User: The target is a tail terminator protein: MAGLPPSVIAAQEFSPIEDLLLAALAYYLPDVKAGTLIMMAQTFPFIHLRRLDSYGVWAGDERFIDDAHMAIYAYAEDPDGDEDAGRLAEAVRASLMRARRARFGVPELGHFVGLTMTASPRRVPDWATATGPVQYADLPAGVWRYETRFDVTVRRPRQQP
The starting minibinder is: SVTIYKYLLKLLAINEKKYGLSDDDMWDFYDAMDDAHMEFNDAYVAASKKSPKAMDAVKKKLEKYLAKQFKKLVKKLQ

Predicted complex (target, then binder):
Amino acid sequence: MAGLPPSVIAAQEFSPIEDLLLAALAYYLPDVKAGTLIMMAQTFPFIHLRRLDSYGVWAGDERFIDDAHMAIYAYAEDPDGDEDAGRLAEAVRASLMRARRARFGVPELGHFVGLTMTASPRRVPDWATATGPVQYADLPAGVWRYETRFDVTVRRPRQQP
Amino acid sequence: SVTIYKYLLKLLAINEKKYGLSDDDMWDFYDAMDDAHMEFNDAYVAASKKSPKAMDAVKKKLEKYLAKQFKKLVKKLQ
């Protein structure tokens, strides 16, 4: 629900890339919750999308192309949380590759033209315990997290007259 | 991959300038570029695992394909 002034809403031309990613995940992994926010009472398994800084240069034609560097987190809880989170991360990777090959799209959101893994799925490490179990400094007890990173390129939806 | 797509964007920009295309004209050219990317991406990825020469061969086929499509679109505008 937008609580923004009308002029801000009217200035928006395109939905963010996250909307298309969420649509793709809902299509390929319909029984797994996904979102751009982690809620206080978050249930698991869960997929969390987080936009990272781009590589410092937008290397596309902004009239027609949107580009983002995304971190995608897969969460799962014990008793098999580590294995489950790892398998969920792989399922996300595979689903996004299928989305790219299929040129997955939604009329109002556009379609994928590029999905490139920039970091393979890995357990989120604690710098203090890099050789040990996954760090849990920002996670509830018994919850495991895997991170995958993607360069995502979307062809913007054609504007209809 | 994104790399071949960036190459396609350069070709598209050349044609936009060459033919003085408007933003409205460009939508069909972008659709043609997307089709070319979809058609040739797997071949390009496979070639990248072989050699730079193999990659160049795929690029040449892609250029011929796209030139044909752009020529059709330019004729449609005339």
Where do they meet?

Reply: Two binder helices lie against the target's strands around I65, V113 and T153, and the loops spanning W58 to F64 and P157 to Q160. Target arginines R63, R103, R155 and R158 border the site. Every structure and outcome here comes from computation, and nothing is measured in an assay. Each mutant is compared with the parent, the best binder design so far.

User: Up, down, or flat: predicted binding after M26F/Y30Q?

Reply: Down, sharply. In the parent's second helix, M26 rests on target F64, while Y30 hydrogen-bonds to target D61 and packs against F64, I65 and R155. The mutant cannot be placed reliably, so its contacts are unknown. Losing the tyrosine ring or crowding F64 could each be responsible.

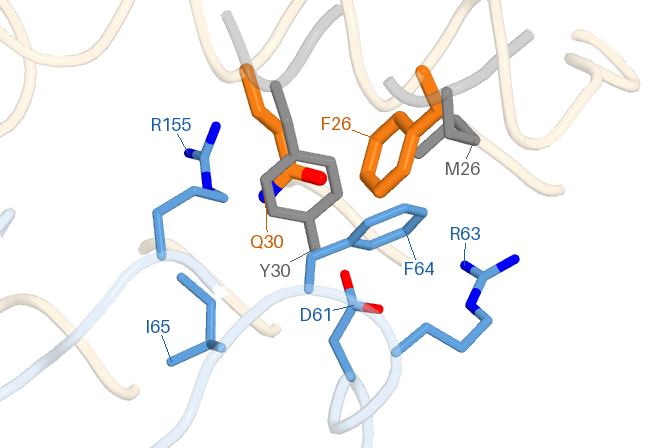
M26F and Y30Q by target D61, F64 and I65, with old side chains gray, new ones orange and target residues blue. Each close-up shows one of several predicted models, with close polar atoms joined by dashes; a bond that most other predictions lack is treated as absent in the text.

User: Rate V2I/L9N in the model: helps, hurts, or neutral?

Reply: Hurts. The binder's V2 only grazes target T116 and T153, and L9, in the first helix, brushes target G60 and I65. The mutant's placement is uncertain, and such light contacts offer little explanation.

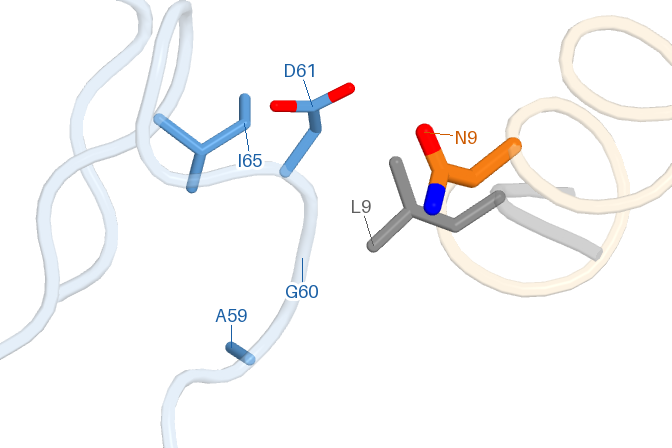
L9N near target A59, G60, D61 and I65.

User: Classify the predicted effect of S1W/D28Y on affinity: enhancing, neutral, or detrimental?

Reply: Detrimental. The binder's S1 has no stable contact, but D28 forms a salt bridge with target R158. Removing that charge may be the cost, though no dependable pose emerges to show it.

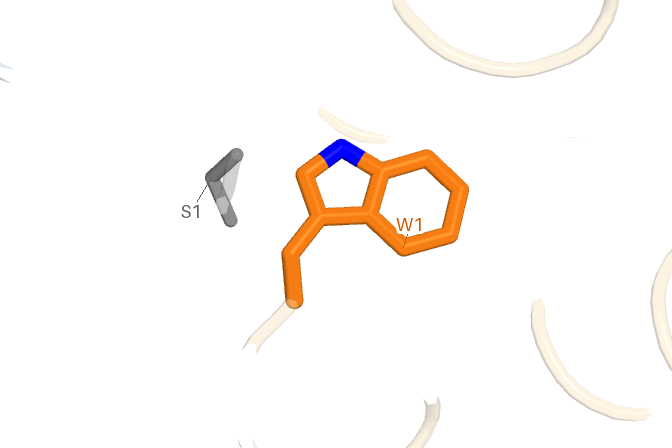
S1W laid onto the parent's pose, with no target residue close enough to draw.

User: Claim: L9A/D34E and the parent are predicted to bind about equally. True or false?

Reply: False; the mutant is predicted to bind better, and becomes the parent. Where L9 made glancing contact, A9 packs on target G60 and D61. E34 keeps the aspartate's bonds to target H111 and R155 and adds packing on H111 and V113. The binder shifts: Y5 and K6 gain hydrogen bonds to the backbone of target V113 and A59, while M26 leaves target F64 and Y30 leaves D61. A smaller residue and a longer acid may seat it better, but their shares can't be separated.

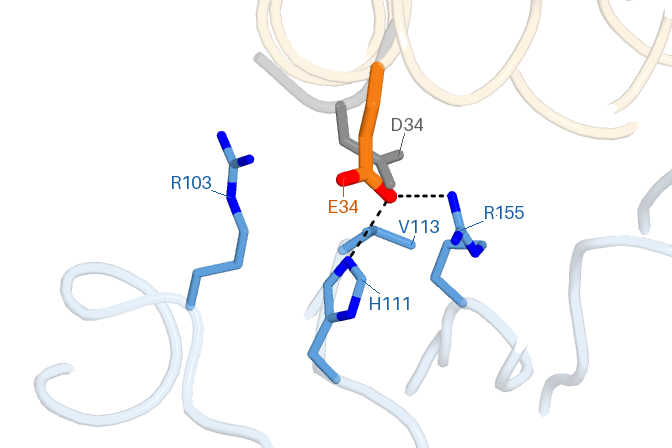
D34E among target R103, H111, V113 and R155.

User: Is predicted binding enhanced by Y5F/A9L/D28Y?

Reply: No, greatly diminished. F5 still packs on target I65 and V113 but, lacking a hydroxyl, loses the bond to V113's backbone, along with the T153 contact. L9 touches target G60 but no longer D61. Y28 trades the salt bridge with target R158 for a hydrogen bond and packing. Any of these could contribute.

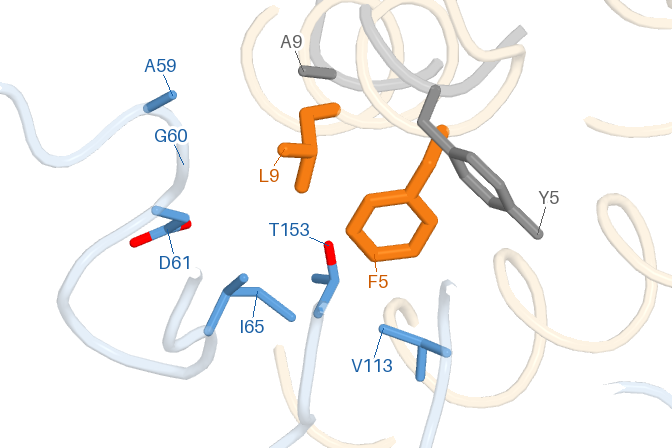
Y5F and A9L near target G60, I65 and V113, with the old binder laid onto the new pose.

User: Up, down, or flat: modelled binding after D24S/M33N?

Reply: Up, so both substitutions carry forward. The contacts don't explain it: S24 gives up the aspartate's salt bridge to target R158, and binder position 33 has no lasting contact as either residue. That bridge, at least, seems dispensable.

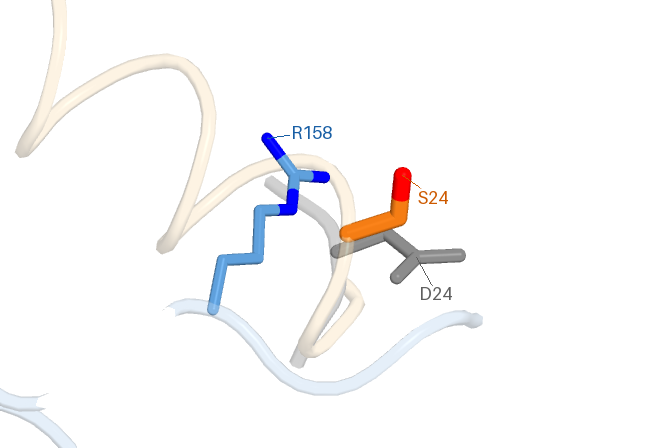
D24S beside target R158.

User: Rate A9S/M38Q: is it predicted to help, hurt, or be neutral?

Reply: It hurts badly. S9 keeps alanine's contacts with target G60 and D61. Q38 packs on target R103 and V113 as methionine did, even adding a hydrogen bond to R103. Partly burying two polar groups may be costly, and the binder's E16 also ends up near the like-charged target D61.

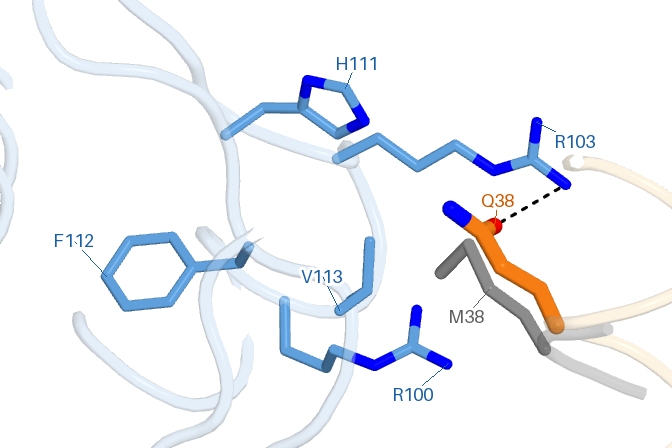
M38Q near target R100, R103 and V113.

User: Classify the computed effect of T3S/W27E: enhancing, neutral, or detrimental?

Reply: Enhancing, and this is the new parent. Binder position 3 loses only faint contacts. W27 lay against target R63, F64, R155 and R158. E27 still packs on F64 and R158, forms salt bridges with R155 and R158, and hydrogen-bonds to the backbone of target Q159 and Q160. The binder's M26 also returns to F64. An acid plausibly suits this positive patch better than a large ring.

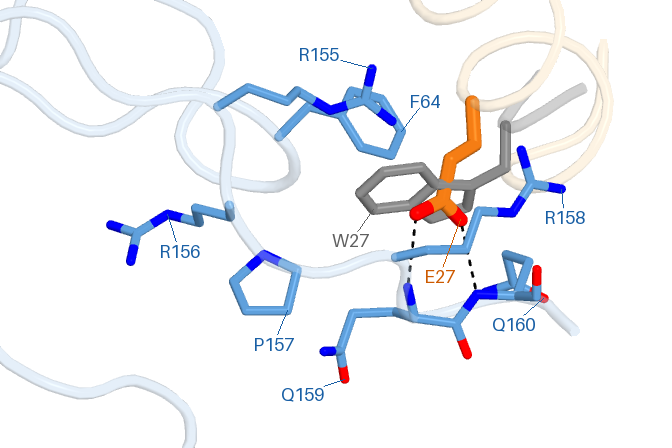
W27E by target F64, R155, R158, Q159 and Q160.

User: Claim: K6V/D31N is predicted to bind about as well as the parent. True or false?

Reply: False; it is predicted to bind worse. V6 keeps lysine's packing on target A59 and adds a backbone hydrogen bond. But D31 bridged target R155 and R158, whereas neutral N31 only hydrogen-bonds to R155, and the binder's D28 loses its bridge to R158 too. The lost charge pairs are the likelier cause.

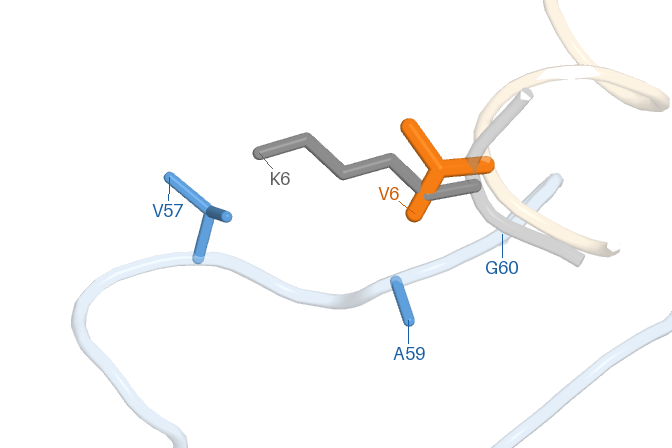
K6V near target V57, A59 and G60.

User: Is modelled binding enhanced by A36G/E39A?

Reply: No, essentially unaltered, so the parent stays. Both positions are in the binder's second helix, and neither engages the target before or after.

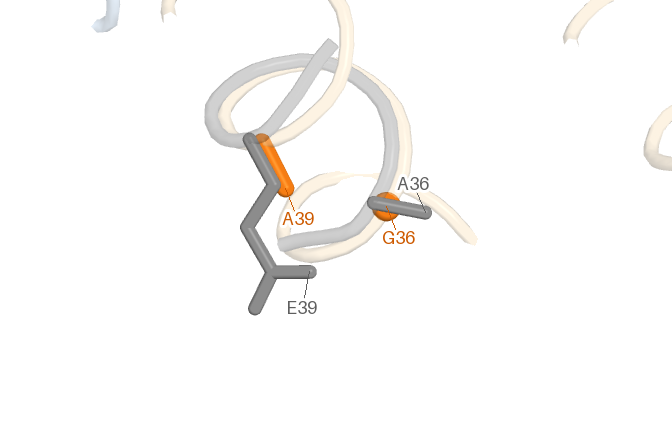
A36G and E39A, with no target residue close enough to draw.

User: Up, down, or flat: expected binding after A9V/E27D/E34K?

Reply: Far down, with no trustworthy pose. Valine adds bulk against target G60 and D61, and aspartate shortens the reach toward the target's R158 loop. In this parent E34 pairs with target R103, which lysine would repel. All three are plausible causes.

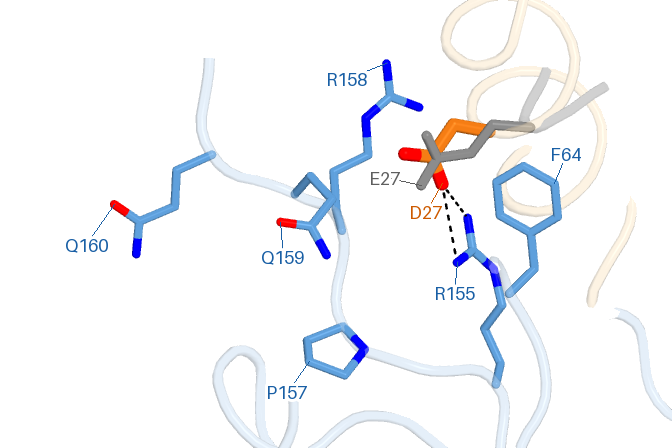
E27D near target R155, R158, Q159 and Q160.

User: Rate Y5R/E34Y/V45H as predicted: helps, hurts, or neutral?

Reply: Hurts severely, and the mutant's position is unresolved. In the parent, Y5 covers target I65, V113 and T153, E34 bonds to target R103 and H111, and V45 rests on target T116. Putting a charge on that largely nonpolar patch while removing the acid beside R103 probably fits poorly.

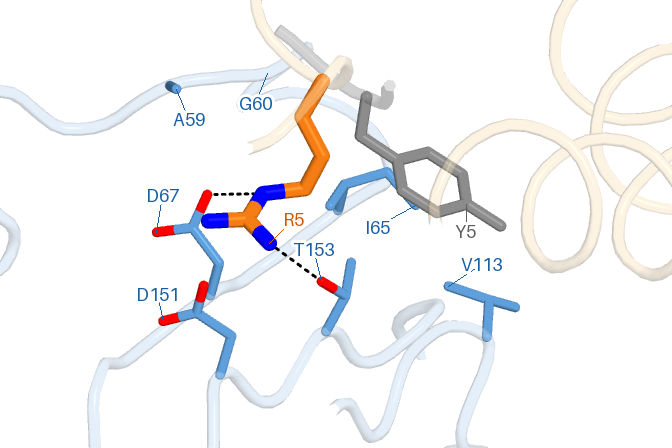
Y5R near target I65, V113 and T153.

User: Classify the predicted effect of E16N/E34R: enhancing, neutral, or detrimental?

Reply: Strongly detrimental. N16 escapes the like charge of target D61 but loses the salt bridge to R63. R34 still bonds to target H111 and reaches the backbone of R103 and F112, yet the charge pair with R103 is gone. The new hydrogen bonds apparently don't replace the two salt bridges.

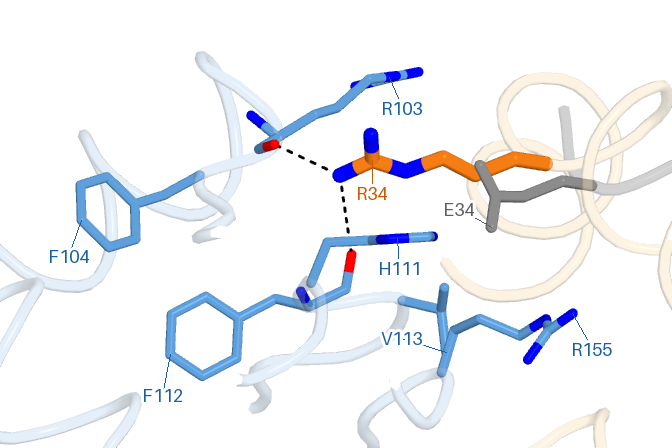
E34R among target R103, H111 and F112.

User: Claim: S1D/A9F and the parent have about equal predicted affinity. True or false?

Reply: False; the mutant's is much lower. D1 loses the contact serine makes with target Y55 in this parent. F9 swaps target D61 for I65, and the binder's Y5 loses its own packing on I65. The ring may be crowding the tyrosine out.

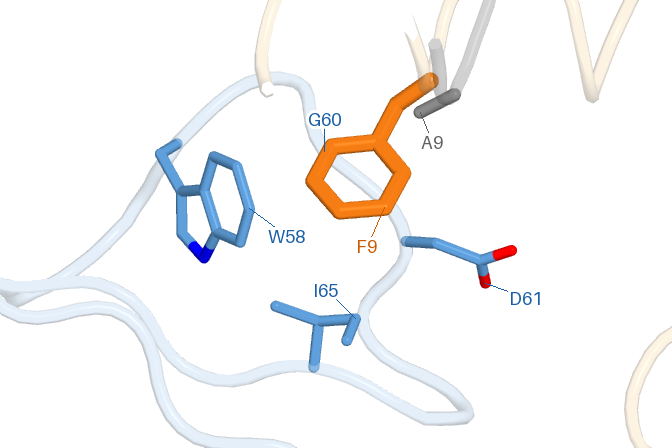
A9F near target W58, G60, D61 and I65.

User: Is predicted binding enhanced by S22T/D23F/A32E?

Reply: Yes, enhanced, and all three pass into the parent. Binder positions 22 and 32 stay clear of the target. F23 exchanges a salt bridge with target R63 for packing across R63, F64, Q159 and Q160, and the binder's Y30 regains its hydrogen bond to target D61. A ring spanning both target loops is the likeliest benefit, though it isn't tested alone.

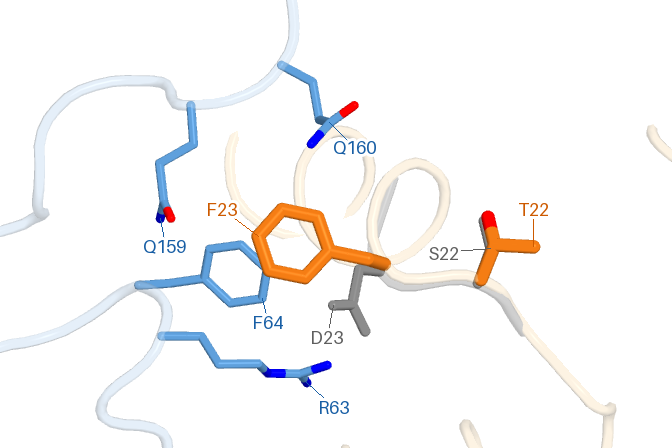
D23F and S22T, with target R63, F64, Q159 and Q160.

User: Up, down, or flat: computed binding after A9P/E34D?

Reply: Down. P9 keeps the contacts with target G60 and D61, but proline may strain the first helix, and the binder's V2 loses its backbone bond to target D151. D34 retains its bonds to target R103 and H111 and adds a bridge to R155, while no longer packing on H111. The contacts don't single out a cause.

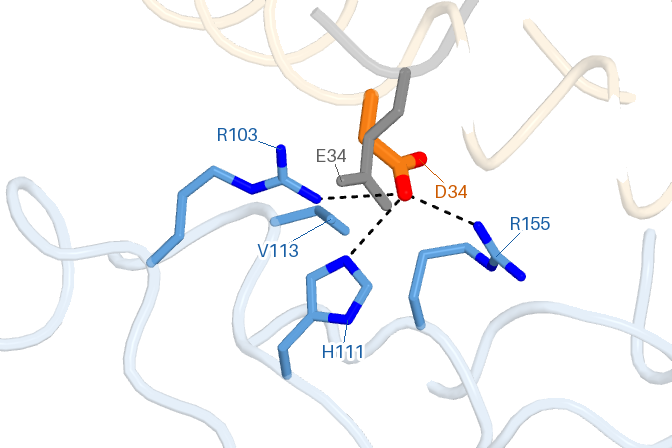
E34D among target R103, H111, V113 and R155.

User: Rate E16R/E27R by the prediction: helps, hurts, or neutral?

Reply: Hurts heavily, leaving no reliable pose. The parent's E16 pairs with target R63, and its E27 with target R158. Both substitutions would set arginine against arginine, so repulsion is a reasonable inference.

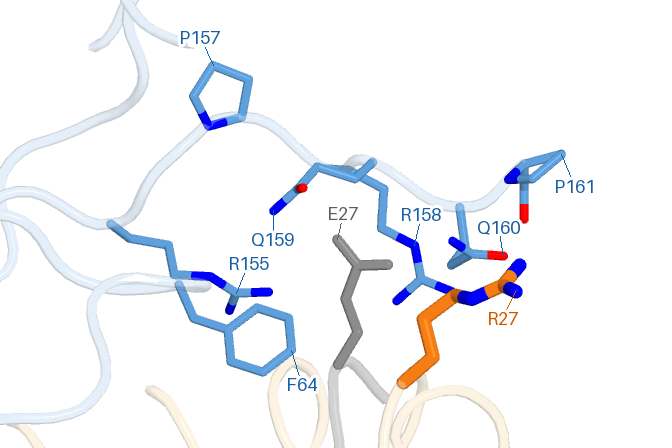
E27R laid onto the parent's pose, near target R155, R158 and Q159.

User: Classify the modelled effect of V2K/Y5V: enhancing, neutral, or detrimental?

Reply: Very detrimental. K2 loses the backbone hydrogen bond to target D151. V5 only skims the area tyrosine filled and makes no bond to target V113, probably because it is too short. Farther away, the binder's F23 and E27 lose some contacts with target Q159 and Q160.

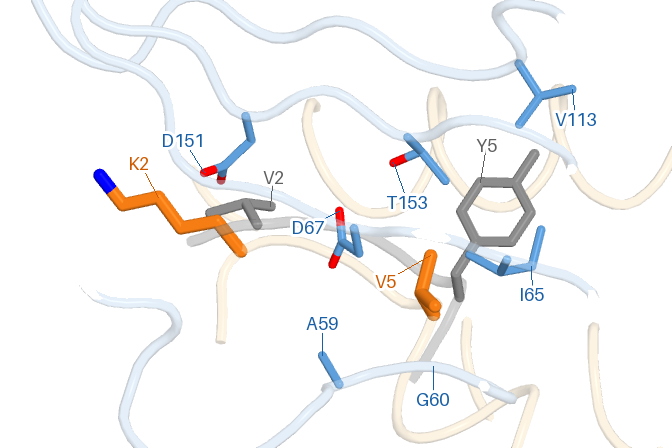
Y5V and V2K near target I65, V113, D151 and T153.

User: Claim: F23D/E27W and the parent are expected to bind about equally. True or false?

Reply: False; the mutant is expected to bind worse. Both positions revert to their starting residues. D23 recovers the bridge to target R63, and W27 packs on target R63, F64, R155 and R158, but neither holds Q159 or Q160. This supports the ring at 23 and acid at 27 as a pair, independently of the substitutions that accompanied them.

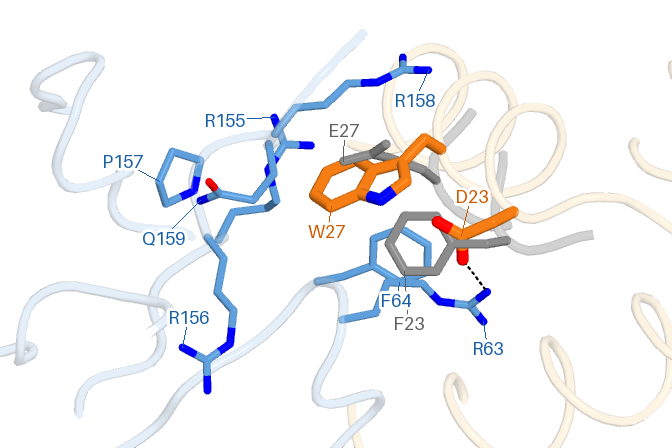
E27W and F23D by target R63, F64, R155, R158 and Q159.

User: Which design is best overall?

Reply: The one carrying T3S/L9A/S22T/D23F/D24S/W27E/A32E/M33N/D34E. It is predicted to bind far better than the start, with a confidently modelled interface.
Its sequence is: SVSIYKYLAKLLAINEKKYGLTFSDMEDFYDENEDAHMEFNDAYVAASKKSPKAMDAVKKKLEKYLAKQFKKLVKKLQ

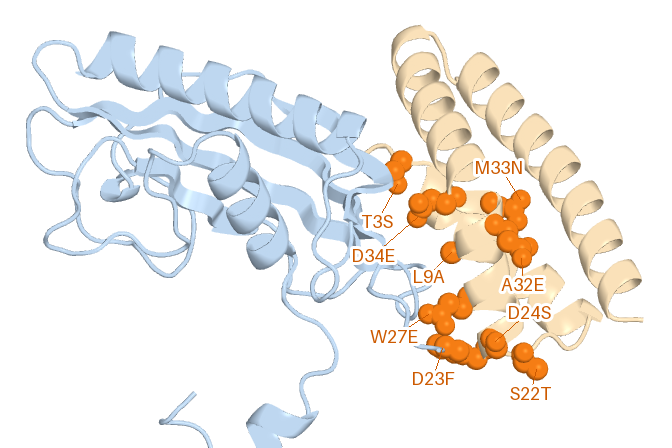
The final complex, with the target pale blue, the binder pale orange and side chains that differ from the start as orange spheres.

User: What does this target want from a binder?

Reply: The predictions favor acids facing its arginines: binder E16 at target R63, E27 and D28 at R158, D31 at R155 and R158, and E34 at R103. The binder's D35 and D42 add bridges to target R103 and R100.

They also favor well-placed rings and nonpolar packing. Binder Y5 covers target I65, V113 and T153 while bonding to the backbone, F23 spans target F64 and Q159, and Y30 joins target D61 to the F64 and I65 surface. Binder M26 and M38 pack on target F64 and V113 respectively, and small, nonpolar A9 fits against target G60 and D61.

Since substitutions come in groups, individual roles remain inferences. The patterns to avoid are positive charge at binder positions 16, 27 and 34, neutralizing D28 or D31, replacing Y5 or Y30, and bulk, polarity or proline at position 9.